# Mutating a nanobody against a bacterial RidA family protein

The target was a bacterial RidA family protein with this sequence: MGKAINGTGVAPAIGPYSAAIVTGDLLFCSGQLGMDPATGDLRDGVAAQAEQALVNLRALLAAAGFGVEHVVKCTIFLTNLADFATVNEIYGRTFSEPYPARSTVQVAGLPKGGLVEIEAIAQRVG

The starting nanobody, numbered sequentially along its chain, was: QVKLQQSGGGLVQPGGSLRLSCAASESILRFMVAGWYRQAPGNQRELVATIGMNGATKYADSVKGRFTISRDNAKNTVYLQMNNLEPGDTAVYYCNLKRVNLWGEDEHYWGQGTQVTVSS

Structure prediction before any mutation:
């Protein structure tokens, strides 16, 4: 039923998961790390990682035929909640009103030693 | 474990061209990034070029415009086309495949190395 999203401009899925799944009018995006898709390396520091994660998310949305305006839910994973304000400022540059619903949580760790990961759910306006 | 078999390389005059190949023993679609690195005598191994699964590329400044990385997913092979070679390009070239393991750590797989020598 769901269709996996892959292709040019999308950060690759390198395990037993899809970068995103379209099912009906909904898009479920895998969490995006602040990873340069050309090198697979994390950017240096939480601010640069948040910027890159949002760039990667925008590219993933576009590959699926969605835009940031279709995002209805985000989850932000941080390894340190002290970074909340920094990440929140950067996040706010990507979205406009009405903002997606959002959870922000601290986790014990992220892949590659990441400092931030951002996942989204989007819905097409029909 | 994936095995990487390199070919190409050799001796070439300044201004010449070479094409390096790196054949993987399994599908390169299982890896996040493929790349070429090089190491000259007395130097650390340095990045030359990378290509992600999505086609995004990165090049060292010293090779931009002269080198092109590409991949053939059907042949599980990564290439480095090296044009307008200079003596400073003399090095052992290594291909690399990179993925993230189940513990979230980078894993690198290296080819055996191919000598490229640019001299008259």

All structures and binding changes below came from computational modelling of the interface, and none was measured.

## V33L

In the first variant, leucine replaced Val33 of the nanobody's CDR1, which lay against the target's Ala38 and Thr39. The calculation strongly disfavored the mutation, and the starting sequence remained the working design. No reliable binding geometry emerged. Leucine reaches farther than valine and may not have fitted so close to this loop.

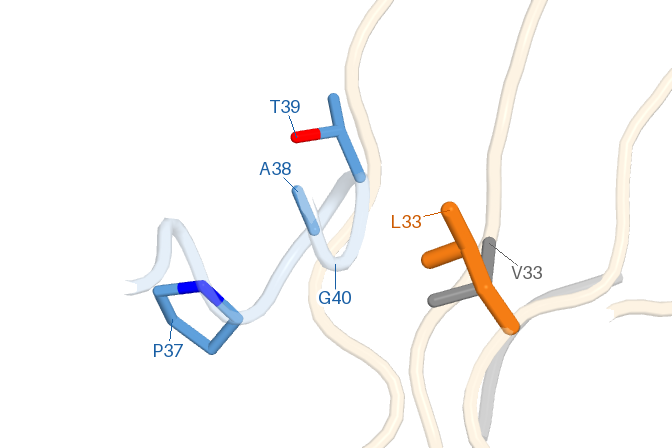
V33L laid onto the earlier design's pose near target residues Pro37 to Gly40, with the old side chain gray, the new one orange and the target blue. Each close-up shows one of several predicted models, with close polar atoms joined by dashes; only those that persist from model to model count as bonds in the text.

## A56F

Ala56 in CDR2, which touched the target's Pro37 and Ala38, was changed to phenylalanine. Predicted affinity fell, and the mutation was dropped. The complex could not be modelled with confidence, perhaps because a ring needed more space than the methyl group had occupied.

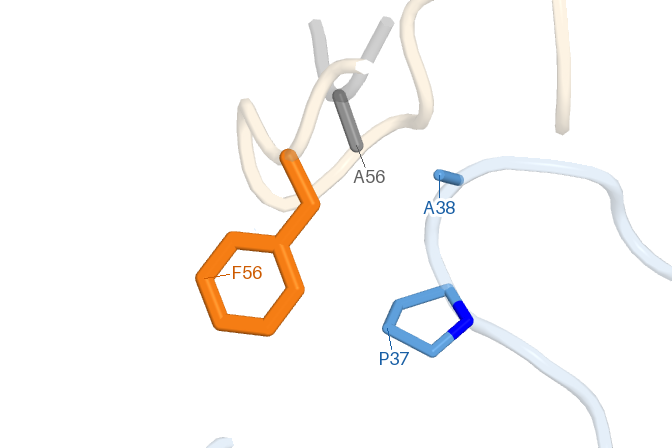
A56F beside the target's Pro37 and Ala38.

## K58R

Arginine was substituted for Lys58, a CDR2 residue resting against the target's Thr39. This was predicted to be neutral, so lysine stayed. Arg58 touched Ala38 and Thr39 and formed a salt bridge with Asp36, but it also approached the target's Arg43, where repulsion may have offset the gain.

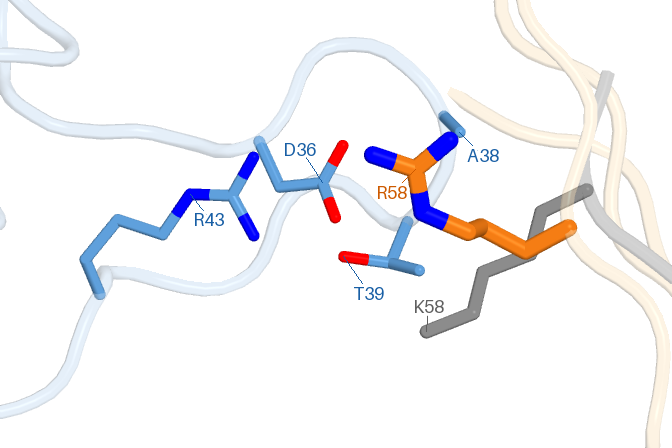
K58R with target residues Asp36, Ala38, Thr39 and Arg43.

## M32L

Met32 in CDR1 contacted the target's Pro12, Met35 and Gly40. With leucine in its place, predicted affinity was essentially unchanged, and the mutation was not kept. Leu32 met the same residues, suggesting that one medium-sized hydrophobic side chain could stand in for another.

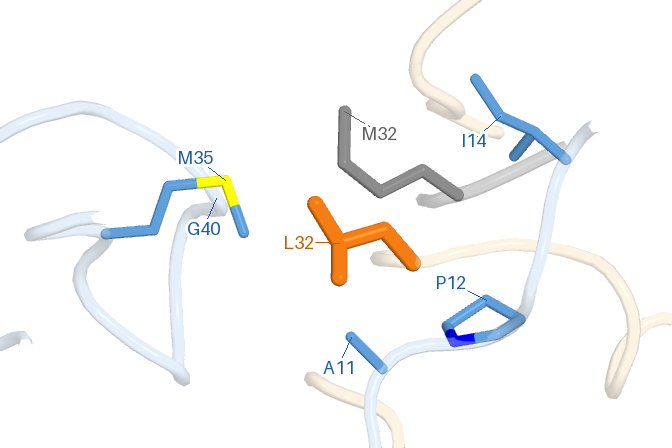
M32L among the target's Ala11, Pro12, Ile14, Met35 and Gly40.

## V100T

Val100 in CDR3, which lay against the target's Ile14 and Lys112, became threonine, similar in shape but more polar. The calculation showed no real preference, and valine was retained. Thr100 still touched Ile14, and the lost contact with Lys112 apparently mattered little.

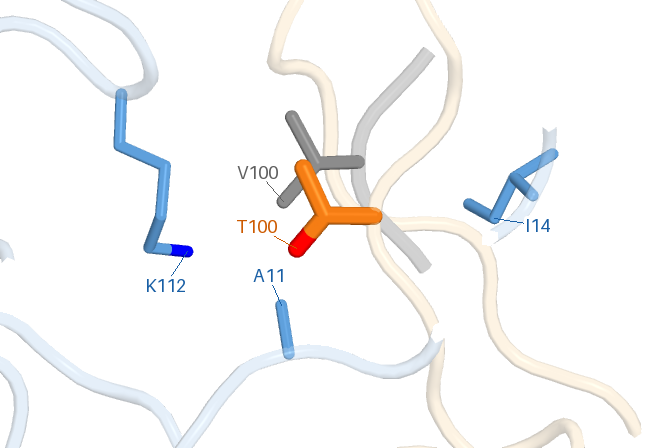
V100T near the target's Ala11, Ile14 and Lys112.

## A56I

Isoleucine was next tried in place of Ala56, the neighbor of the target's Pro37 and Ala38. It was predicted to be deleterious and was discarded. As with phenylalanine, the placement of the nanobody became uncertain. Both results suggested too little room for a bulky group, whether aromatic or branched.

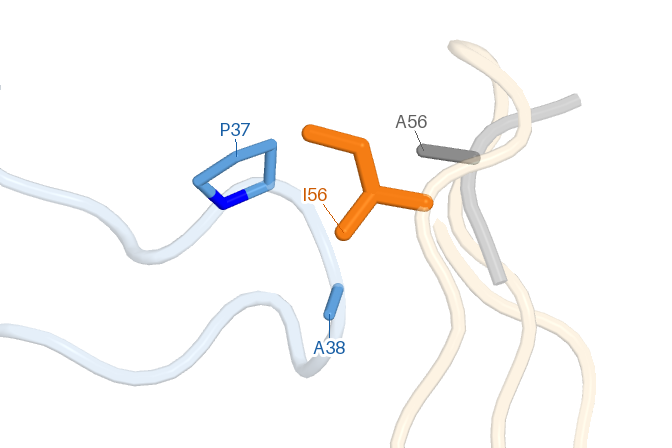
A56I beside the target's Pro37 and Ala38.

## G52K

Gly52 in CDR2, which only grazed the target's Pro37 and Ala38, was mutated to lysine. Predicted affinity fell sharply, so glycine stayed. The model found no dependable pose. A long, charged side chain may have been hard to accommodate against this uncharged part of the loop.

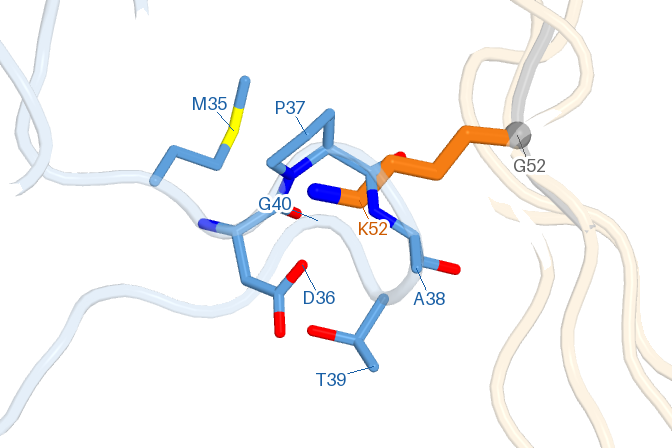
G52K laid onto the earlier design's pose, beside target residues Met35 to Gly40.

## D106N

Asp106 in CDR3 formed a salt bridge with the target's Lys112 while sitting near the like-charged Asp41. Its replacement by asparagine was disfavored by the calculation and was not adopted. The resulting pose was uncertain, but because asparagine preserves size while removing charge, the attraction to Lys112 probably outweighed the repulsion from Asp41.

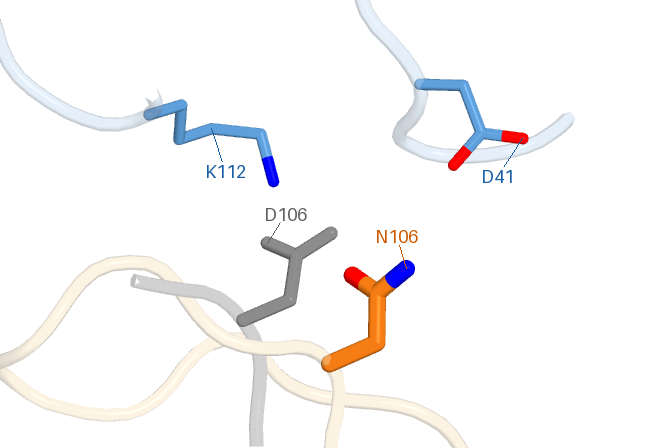
D106N with the target's Asp41 and Lys112.

## N54F

Phenylalanine replaced Asn54, a CDR2 residue touching the target's Gly9. The mutation was predicted to be neutral and was set aside. The ring reached Asn6, Val10, Ala11 and Pro12, but the nanobody's Met32 lost contact with Met35, and its Lys98 with Gly40. These gains and losses may have balanced.

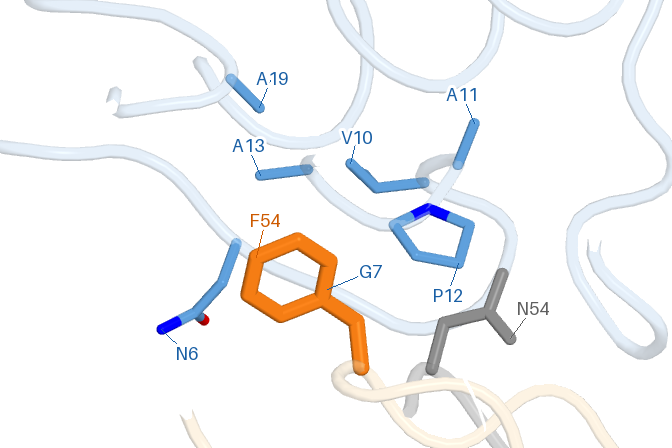
N54F with nearby target residues, including Asn6, Val10, Ala11 and Pro12.

## M53G

Met53 in CDR2 leaned on the target's Pro12, and mutation to glycine removed its side chain. Predicted affinity held steady, and the working design kept methionine. Gly53 only brushed Pro12, and the nanobody's Val33 lost contact with Ala38, so neither interaction seemed essential in this design.

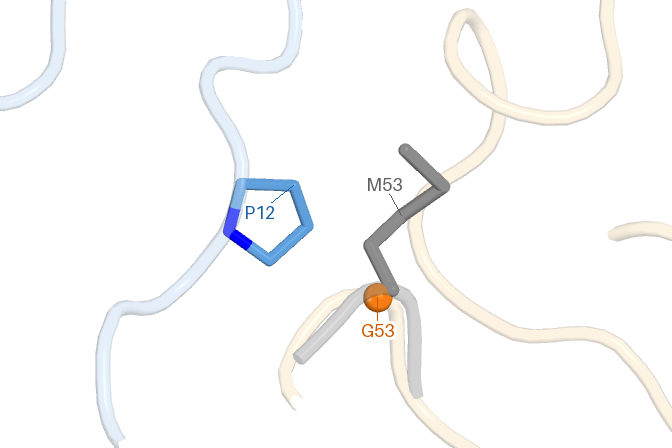
M53G beside the target's Pro12.

## N54L

Asn54, next to the target's Gly9, was now changed to leucine. The calculation disfavored this variant, and it went no further. No trustworthy pose was obtained. Since the larger phenylalanine had been tolerated, neither size nor hydrophobicity alone explained the result.

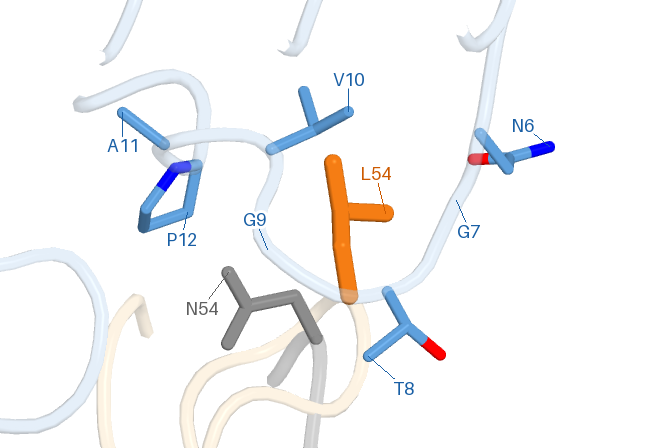
N54L along target residues Asn6 to Pro12.

## D106W

Tryptophan took the place of Asp106, which paired with the target's Lys112 and lay near Asp41. The mutation was predicted to be strongly deleterious and was rejected. The binding geometry was again unresolved. Like asparagine, tryptophan could not form the salt bridge, and its bulk probably added a further penalty.

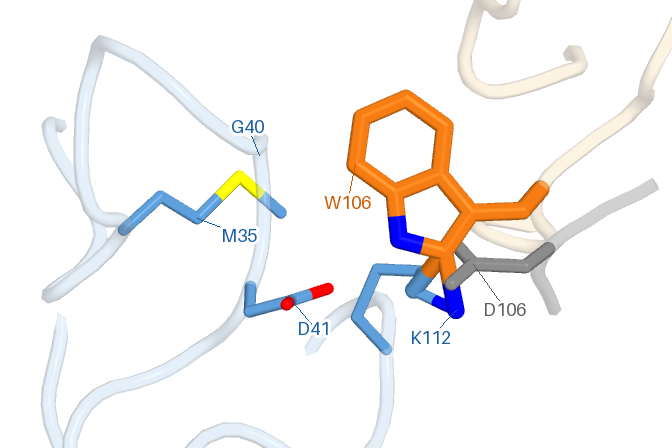
D106W with the target's Met35, Gly40, Asp41 and Lys112.

## T50P

Thr50 in CDR2, hydrogen-bonded to the backbone of the target's Ala38, was exchanged for proline. Predicted affinity hardly moved, and threonine remained. Pro50 lacked the hydrogen bond but nestled against Ala38 and Thr39, while the nanobody's Lys58 left Thr39 for a salt bridge with Asp36, near the like-charged Arg43. The new interactions may have compensated for the old.

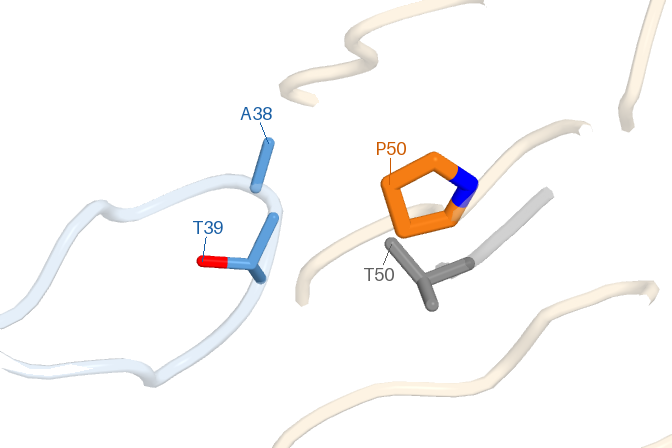
T50P beside the target's Ala38 and Thr39.

## M32F

Met32, in contact with the target's Pro12, Met35 and Gly40, was mutated to phenylalanine. The calculation strongly favored this variant, which became the working design.

Phe32 itself had no persistent contact with the target. Instead, the nanobody's Met53 gained a contact with Ile14, Asn54 with Ala11, and Val100 with Gly40. Its Val33 lost Ala38, and its Lys98 no longer lay close to the like-charged Lys112. The ring may have acted indirectly, reseating the binding loops in a way that leucine had not, although the contacts did not fully explain so large a gain.

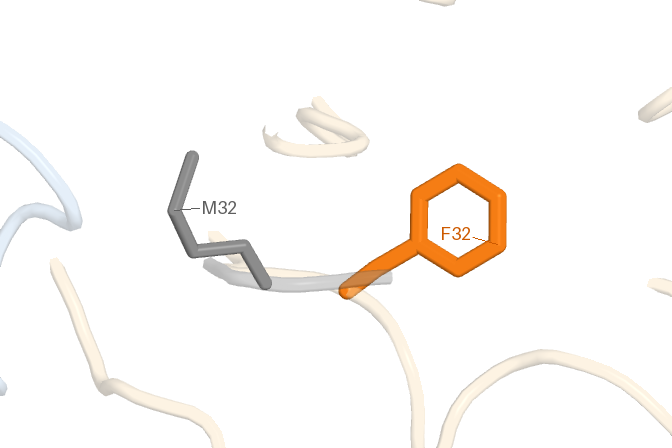
M32F with the old binder laid onto the new pose, and no target residue close enough to be drawn.

## L102W

In the M32F design, Leu102 of CDR3 touched the target's Ile14, Pro111 and Lys112 and shared a backbone-to-backbone hydrogen bond with Lys112. When it was replaced by tryptophan, predicted affinity rose, and the mutation joined M32F in the working design.

Trp102 preserved those interactions and also reached the target's Leu33 and Met35, although the nanobody's Val100 lost contact with Gly40. The broad indole ring probably covered this hydrophobic patch more completely than leucine could.

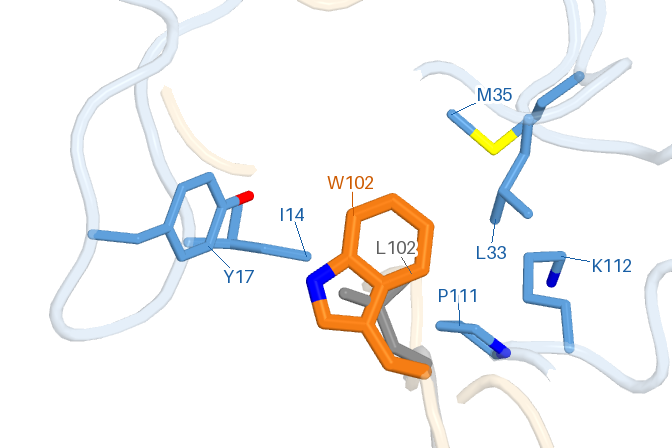
L102W among the target's Ile14, Tyr17, Leu33, Met35, Pro111 and Lys112.

## G52N

Asparagine was introduced at Gly52, which lay at the fringe of the target's Pro37 and Ala38. The change was predicted to be neutral and was not carried forward.

Asn52 touched both residues and hydrogen-bonded to the Pro37 backbone. The nanobody's Phe32 gained contacts with Pro12, Ile14 and Met35, but its Phe31 lost Pro12 and its Met53 lost Ala11 and Ile14, perhaps an even trade. A short, uncharged side chain thus seemed to fit better than lysine, though lysine had been tried in an earlier design.

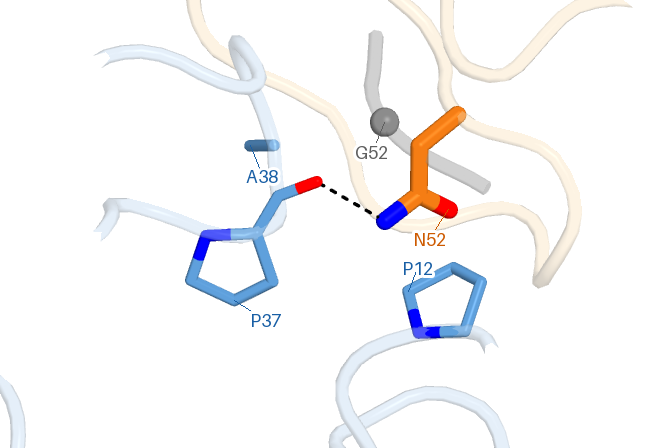
G52N with the target's Pro12, Pro37 and Ala38.

## G104D

Gly104 in CDR3, which had no stable target contact in the working design, was changed to aspartate. The calculation was indifferent, and glycine was kept. Asp104 did not engage the target either, which probably explained why the added charge had so little effect.

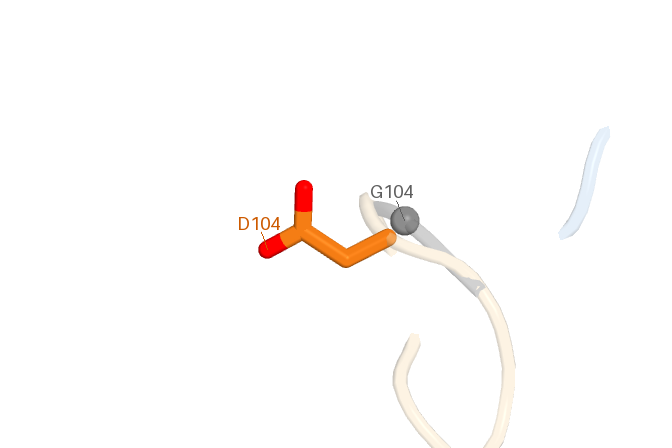
G104D, with no target residue near enough to be drawn.

## K98D

Lys98 in CDR3 hydrogen-bonded to the backbone of the target's Thr39, touched Gly40 and formed a salt bridge with Asp41. Reversing its charge with aspartate was strongly disfavored by the calculation, and lysine stayed. The complex could no longer be placed reliably. The shorter, acidic side chain probably lost the hydrogen bond and turned attraction to Asp41 into repulsion.

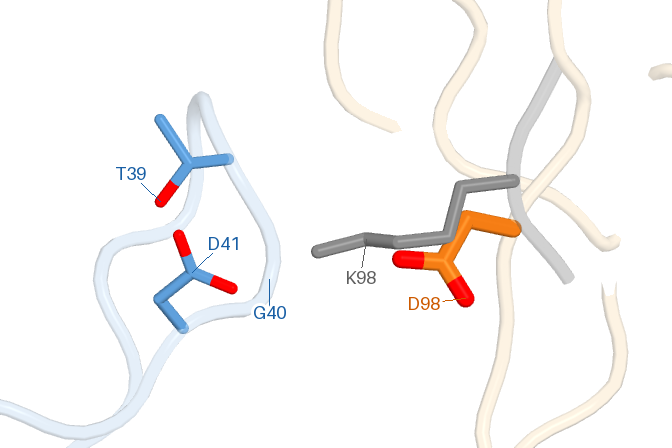
K98D with the target's Thr39, Gly40 and Asp41.

## The final design

The best design combined M32F and L102W. It had a confidently modelled interface and a much higher predicted affinity than the starting nanobody.

Its sequence was: QVKLQQSGGGLVQPGGSLRLSCAASESILRFFVAGWYRQAPGNQRELVATIGMNGATKYADSVKGRFTISRDNAKNTVYLQMNNLEPGDTAVYYCNLKRVNWWGEDEHYWGQGTQVTVSS

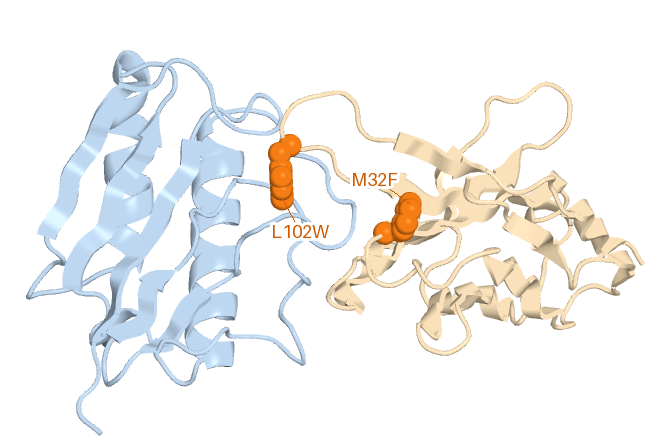
The final complex, with the target pale blue, the nanobody pale orange and the side chains that differ from the start shown as orange spheres.

## What this target wants from a binder

The predictions favored large aromatic side chains at two nanobody positions. Tryptophan at 102 covered the target's Ile14, Leu33, Met35, Pro111 and Lys112, while phenylalanine at 32 seemed to help indirectly. The nanobody's Phe31 and Trp103 also contacted the target, at Pro12 and at Gly109 to Pro111 respectively, but were never varied.

The calculation also favored keeping complementary charges, with the nanobody's Lys98 facing Asp41 and its Asp106 facing Lys112. Against the target's Pro37 to Thr39 loop, it preferred compact residues: valine at 33, alanine at 56, and glycine or asparagine at 52. Positions 50, 53, 58, 100 and 104 each tolerated the substitution tried, without predicted gain.

The changes to avoid, according to these predictions, were added bulk at 33 or 56, lysine at 52, leucine at 54, reversal of the charge at 98 and loss of the charge at 106.